# Side-chain choices in a minibinder against a HicB-like antitoxin

The site on this bacterial HicB-like antitoxin domain-containing protein mixes many acidic side chains with nonpolar ones, spread over strands, loops and a helix. A binder has to cover that surface while paying for every polar group it takes out of water. All structures and outcomes described here were computed rather than measured.

Target sequence: MKKEQFTVYIEQDEDGMFIGSIPAVPSCHAEGKTQVEMLKNLDEVLELCLRNVNKKEIMKTKFIGIQNLEFSHA

Starting design, a 73-residue minibinder: QSPRVRALAEAARELFDKGPLNEENNRRAEALLRAVEDLAGQVTDPGDLRDLRSIASPLRVWIRRYRAMVRRQ

In silico complex, binder last:
């Protein structure tokens, strides 16, 4: 069995909706009222993307981490 | 995957890859979502239904992002 990991960027918008995206995979986004529902939807989107999209369009980068940058308006 | 489902998947992917957040592309995204939902009402194959849900999901996110952008103007 082959295994491939994809990093998911998860947000929650002003209406409380969870939004997930996979930055390495173009057009791979989903939403859900809960994180679990969103991830289920995202998994289905990812499977479709990997089956039908040109794999050349999938970014080949390694996840290193996340850092926050603060910006202040004077 | 049926040809109609594949055509919708390609149109949605092109919008995401090459379409800026603007009113014209929002009209396209909403039209594509309607087409996906209409086709989902016509097909019975479980694989096609699953694929149609998977096409609709990113379109809903795209439209949500556009509406949020417009709200903040």
């Amino acid at each position: 069995m082959k295994k491939e990991q994809f990093t998911v960027y998860i947000e929650q918008d002003e209406d409380g909706m969870f939004i997930g995206s996979i930055p390495a995979v173009p057009s791979c986004h989903a939403e859900g009222k809960t994180q679990v529902e969103m991830l289920k939807n995202l998994d289905e989107v990812l499977e479709l993307c990997l089956r039908n999209v040109n794999k050349k369009e999938i970014m080949k980068t390694k996840f290193i981490g996340i850092q926050n940058l603060e910006f202040s308006h004077a | 995957q049926s040809p109609r489902v594949r055509a919708l998947a390609e149109a949605a992917r092109e919008l995401f890859d090459k379409g800026p957040l603007n009113e014209e592309n929002n009209r396209r995204a909403e039209a594509l979502l309607r087409a996906v939902e209409d086709l989902a009402g016509q097909v019975t194959d479980p694989g096609d239904l699953r694929d149609l849900r998977s096409i609709a999901s990113p379109l809903r996110v795209w439209i949500r992002r556009y509406r949020a952008m417009v709200r903040r103007q």

1. R64E reversed a charge on binder helix 3, where arginine formed salt bridges with target D13, D15 and E31 and lay against M17 and I19. The variant was expected to fall far short of the starting design in binding. No reliable pose emerged, probably because the acidic cluster repelled glutamate.

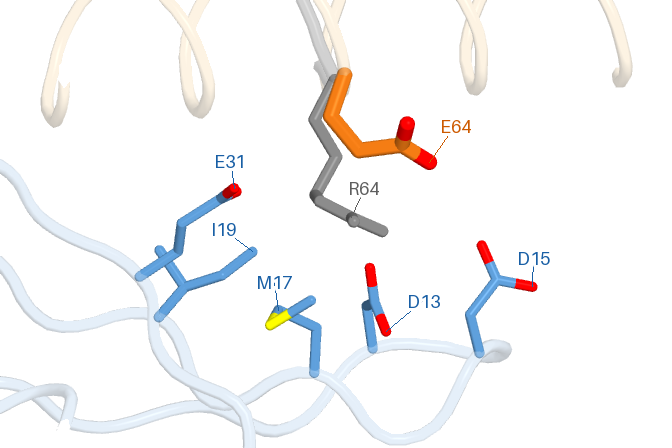
R64E laid onto the earlier pose, with the old side chain gray, the new one orange and target D13, D15, M17, I19 and E31 blue. In every panel, a dashed line is a polar contact in that particular model; the text follows the consensus of the predictions, so the two can differ.

2. V61K replaced a helix 3 valine that sat against target strand residues I19, H29, A30 and E31. The mutation seemed to hurt predicted binding badly. The binder could not be placed confidently, suggesting that a long, charged side chain suited this patch poorly, even with E31 nearby.

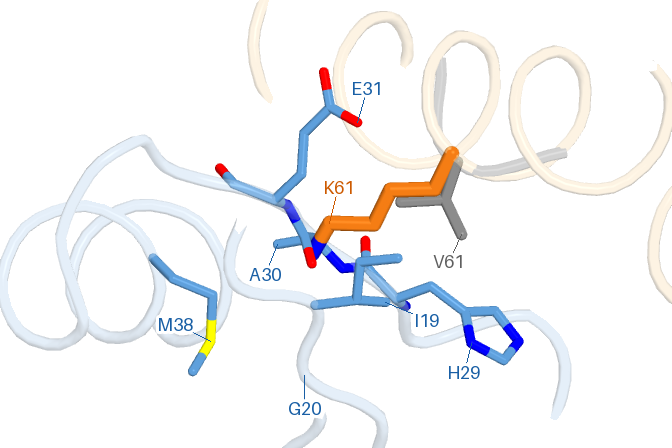
V61K laid onto the earlier pose, near target I19, H29, A30 and E31.

3. V61L offered the same four target residues a slightly larger hydrocarbon. This binder was predicted to bind much more loosely. Its pose was uncertain, but the result implied that hydrophobicity was insufficient without valine's compact, beta-branched shape.

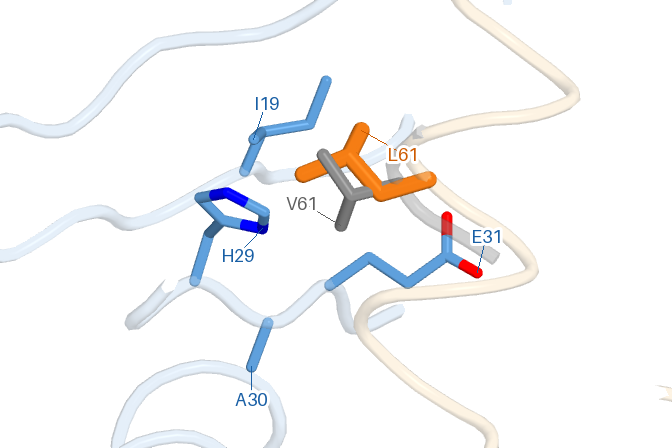
V61L beside target I19, H29, A30 and E31.

4. V61W put an indole where valine met those target strands. The variant was expected to bind less well than the start and had no dependable pose. Crowding was plausible, although size alone could not explain why tryptophan cost less than leucine.

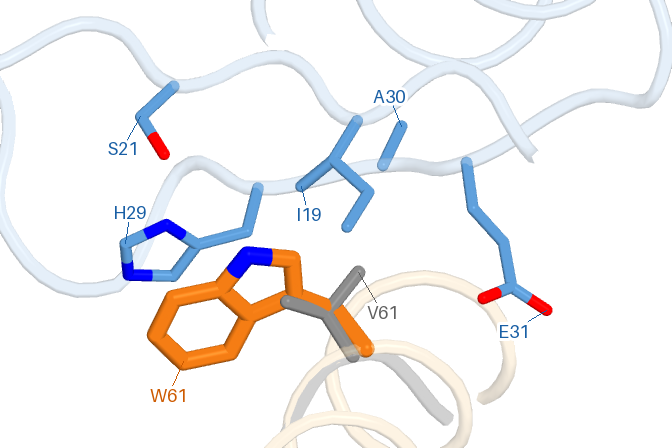
V61W beside target I19, S21, H29, A30 and E31.

5. R50Y removed a helix 3 arginine that rested on target E44 and paired with E47, close to the like charge of target R51. Modelled binding suffered, and the complex was poorly defined. Losing the salt bridge may have outweighed any relief from repulsion.

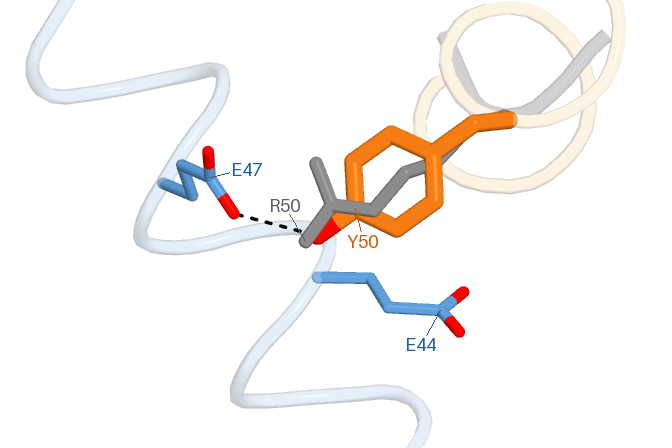
R50Y with target E44 and E47.

6. R64K kept the positive charge facing target D13, D15 and E31 but changed the group carrying it. The binder was predicted to hold far more loosely, with no trustworthy pose. Arginine's broad guanidinium can hydrogen-bond to several carboxylates at once, an arrangement that lysine's single amine probably could not reproduce.

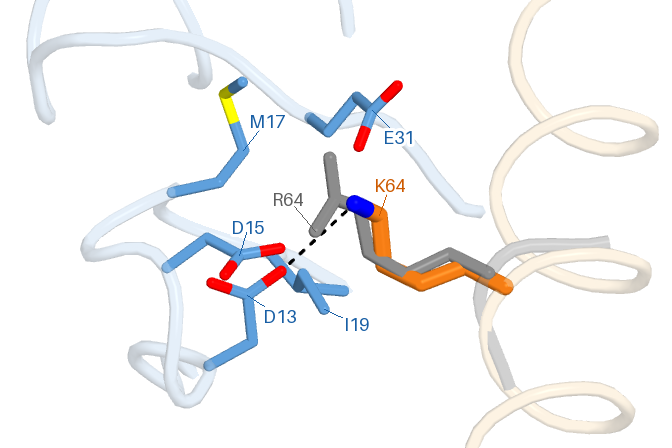
R64K with target D13, D15, M17, I19 and E31.

7. D51Y exchanged a helix 3 aspartate that touched target L48 and formed a salt bridge with target R51. The variant was expected to fall short of the start. It could not be positioned reliably, and the missing negative charge was a likely cause.

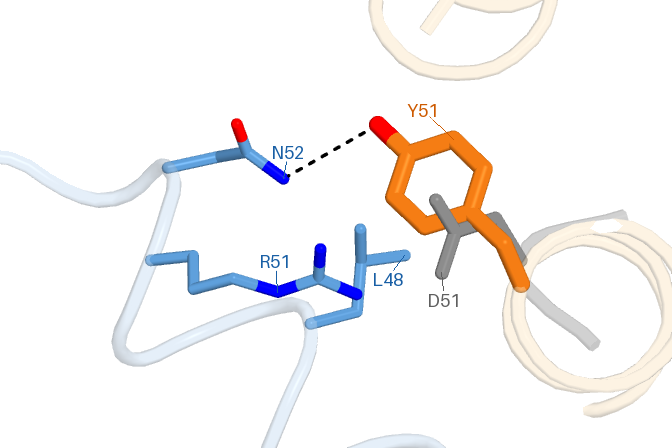
D51Y near target L48, R51 and N52.

8. S57Q lengthened a helix 3 serine whose only target contact was A30. The mutation appeared to help computed binding and was carried forward. Glutamine kept A30, reached target N41 and V45, and hydrogen-bonded to the backbone of E31. Binder R60 gained contact with target E31 as V61 lost it, and binder R50 left target E44. The longer side chain probably helped by spanning the target's strand and helix.

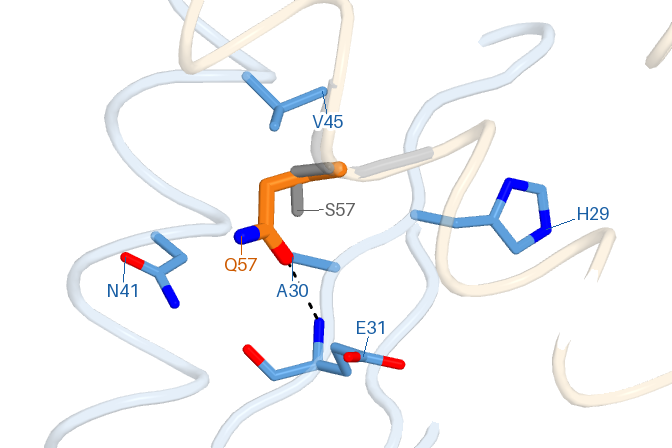
S57Q among target H29, A30, E31, N41 and V45.

9. R64Y, made on the S57Q design, put an aromatic ring where arginine engaged the three target acids, M17 and I19. Binding was predicted to be far looser than for the best design so far. No convincing pose was found; presumably a neutral ring could not replace the salt bridges.

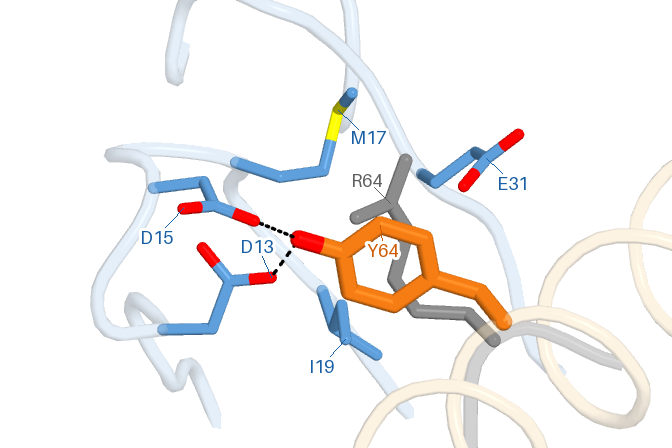
R64Y with target D13, D15, M17, I19 and E31.

10. R53W replaced the helix 3 arginine paired with target E44. The variant was expected to trail the best design so far. Tryptophan found no lasting partner, and although binder R65 gained a salt bridge to target E11 and a hydrogen bond to S21, these apparently did not repay the loss.

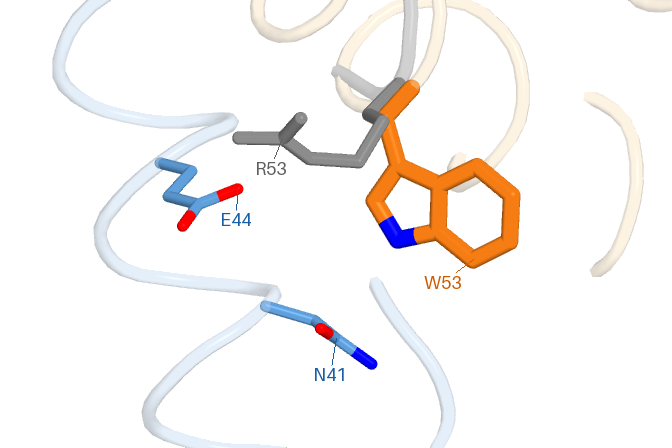
R53W near target N41 and E44.

11. D51Q substituted a neutral amide for the aspartate beside target L48 and R51. This seemed to weaken predicted binding. Glutamine only grazed both residues, which again pointed to the value of the salt bridge.

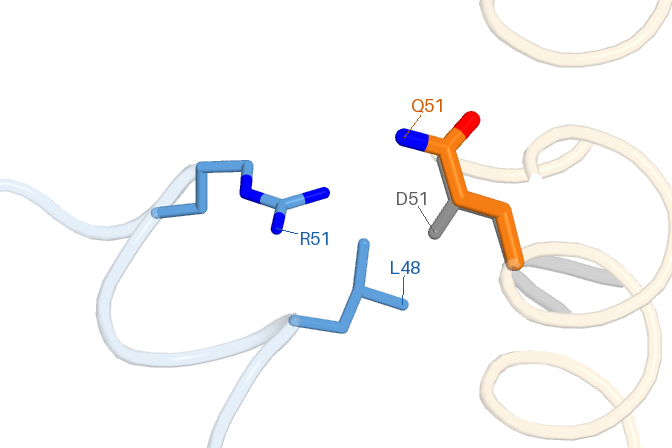
D51Q with target L48 and R51.

12. Q1M changed the binder's N-terminal loop residue, which brushed target L48, R51 and N52. The variant was modelled as binding about as tightly as the best design so far and was not kept. Methionine only skimmed L48 and R51, consistent with a peripheral position. Contacts from binder F16 to target H29 and binder D17 to target S27 lapsed without evident cost.

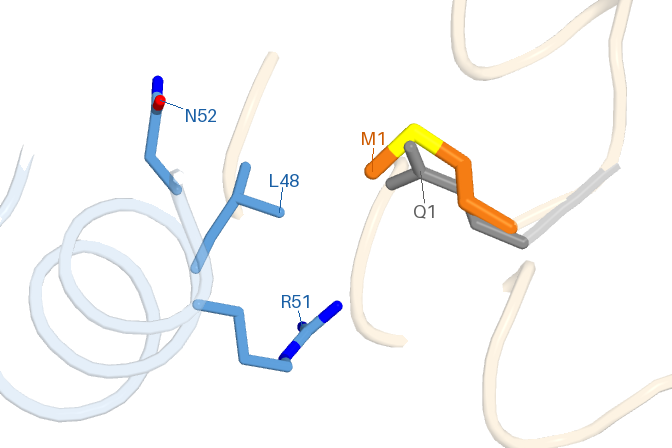
Q1M near target L48, R51 and N52.

13. S54A removed the hydroxyl from a helix 3 serine that hydrogen-bonded to the backbone of target E44 and lay against V45 and L48. The variant was expected to surpass the best design so far, and the mutation joined S57Q. Alanine nestled against all three residues, while binder R65 gained a hydrogen bond to target H29. A methyl group was probably cheaper to bury here, and alanine also favors a helix.

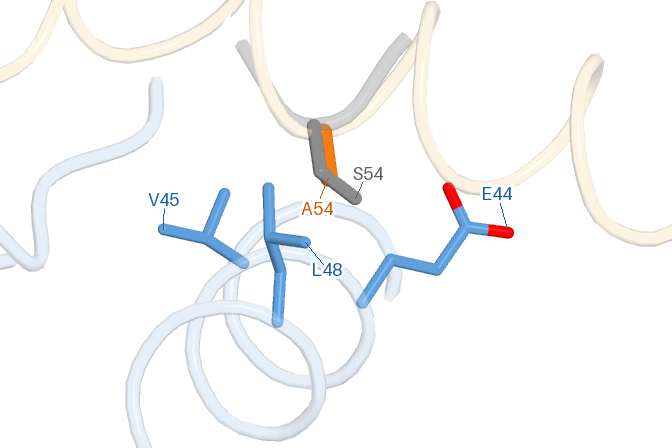
S54A against target E44, V45 and L48.

14. R13L altered a helix 1 arginine that made only glancing contact with target S27 and N52. It appeared to improve predicted binding and was also retained. Leucine packed against target S27 and C49, with a backbone hydrogen bond to S27. Binder Q1 gained a hydrogen bond to target N52, and binder D17 a backbone one to S27, though it also neared acidic target E57. Binder R64 lost its packing against target I19. Leucine likely supplied a nonpolar contact that arginine had left unused.

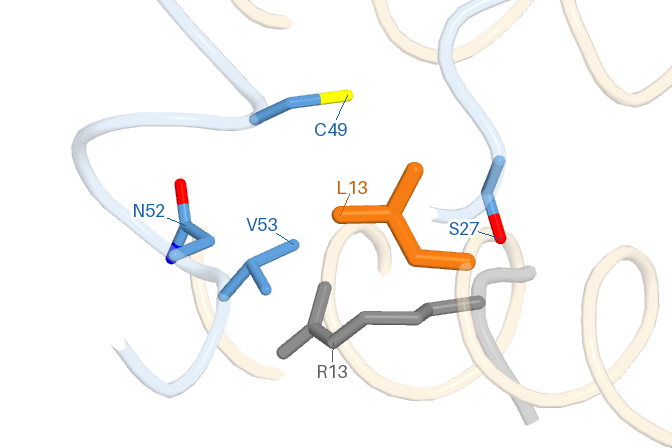
R13L beside target S27, C49, N52 and V53.

15. D51M placed a flexible nonpolar chain where aspartate still met target L48 and R51. This binder was predicted to bind more loosely than the best design so far. Methionine lay against target E47, L48 and R51, and binder L13 reached L48, but the salt bridge disappeared, as did the hydrogen bond from binder Q1 to target N52. Added packing seemed a poor exchange for the charge.

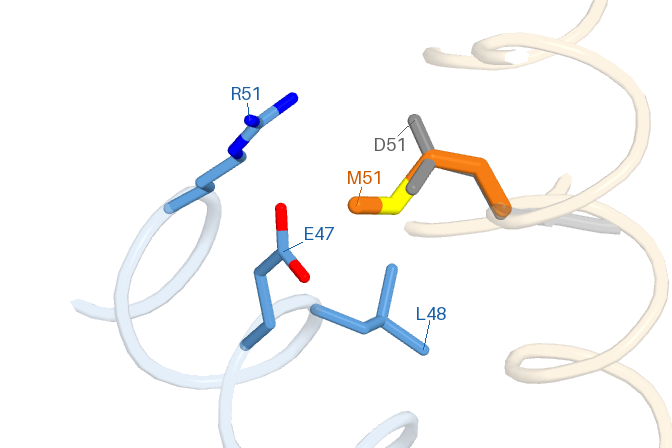
D51M with target E47, L48 and R51.

16. R60H replaced a helix 3 arginine that by then scarcely reached target E31. The variant was expected to roughly equal the best design so far and was not adopted. Histidine settled against E31 while binder V61 lost its contact there, so the two changes may have cancelled.

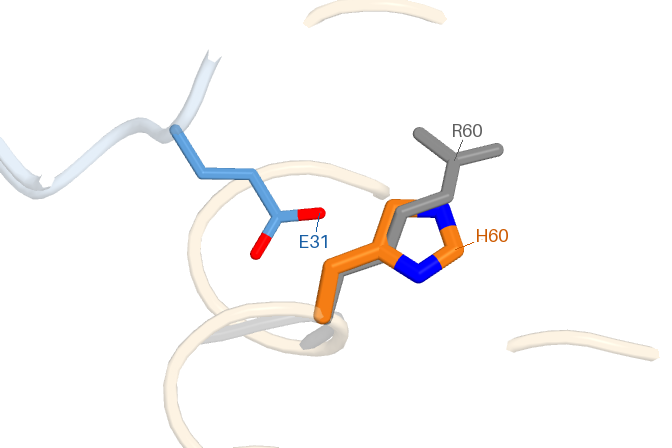
R60H next to target E31.

The best design overall carried R13L+S54A+Q1's unchanged neighbourhood aside, and the glutamine from variant 8, making it R13L+S54A+S57Q. It had a confidently modelled interface and was predicted to bind far better than the start.

Final design: QSPRVRALAEAALELFDKGPLNEENNRRAEALLRAVEDLAGQVTDPGDLRDLRAIAQPLRVWIRRYRAMVRRQ

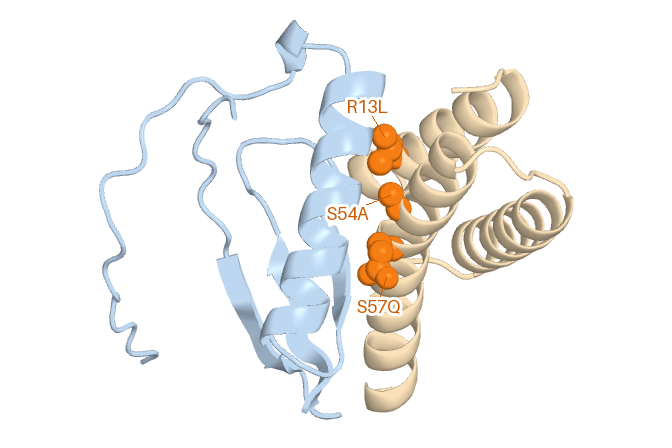
The whole final complex, with the target pale blue, the binder pale orange and the side chains that differ from the start as orange spheres.

The predictions favored an interface carried mainly by binder helix 3, with closely fitted side chains in the middle and complementary charges on either side. In the middle, they preferred alanine at 54 against target V45 and L48, glutamine at 57 reaching the target E31 backbone, and valine at 61 on the strands. On one side, binder R64 needed to be arginine to engage target D13, D15 and E31, with even lysine faring much worse. On the other, binder R50, D51 and R53 were best left paired with target E47, R51 and E44, respectively. On helix 1, leucine was favored over arginine at 13, beside target S27 and C49, while binder positions 1 and 60 each tolerated the one substitution tried. The predictions argued against enlarging or charging position 61, pointing an acid at the target's acidic cluster, and trading salt bridges for neutral bulk.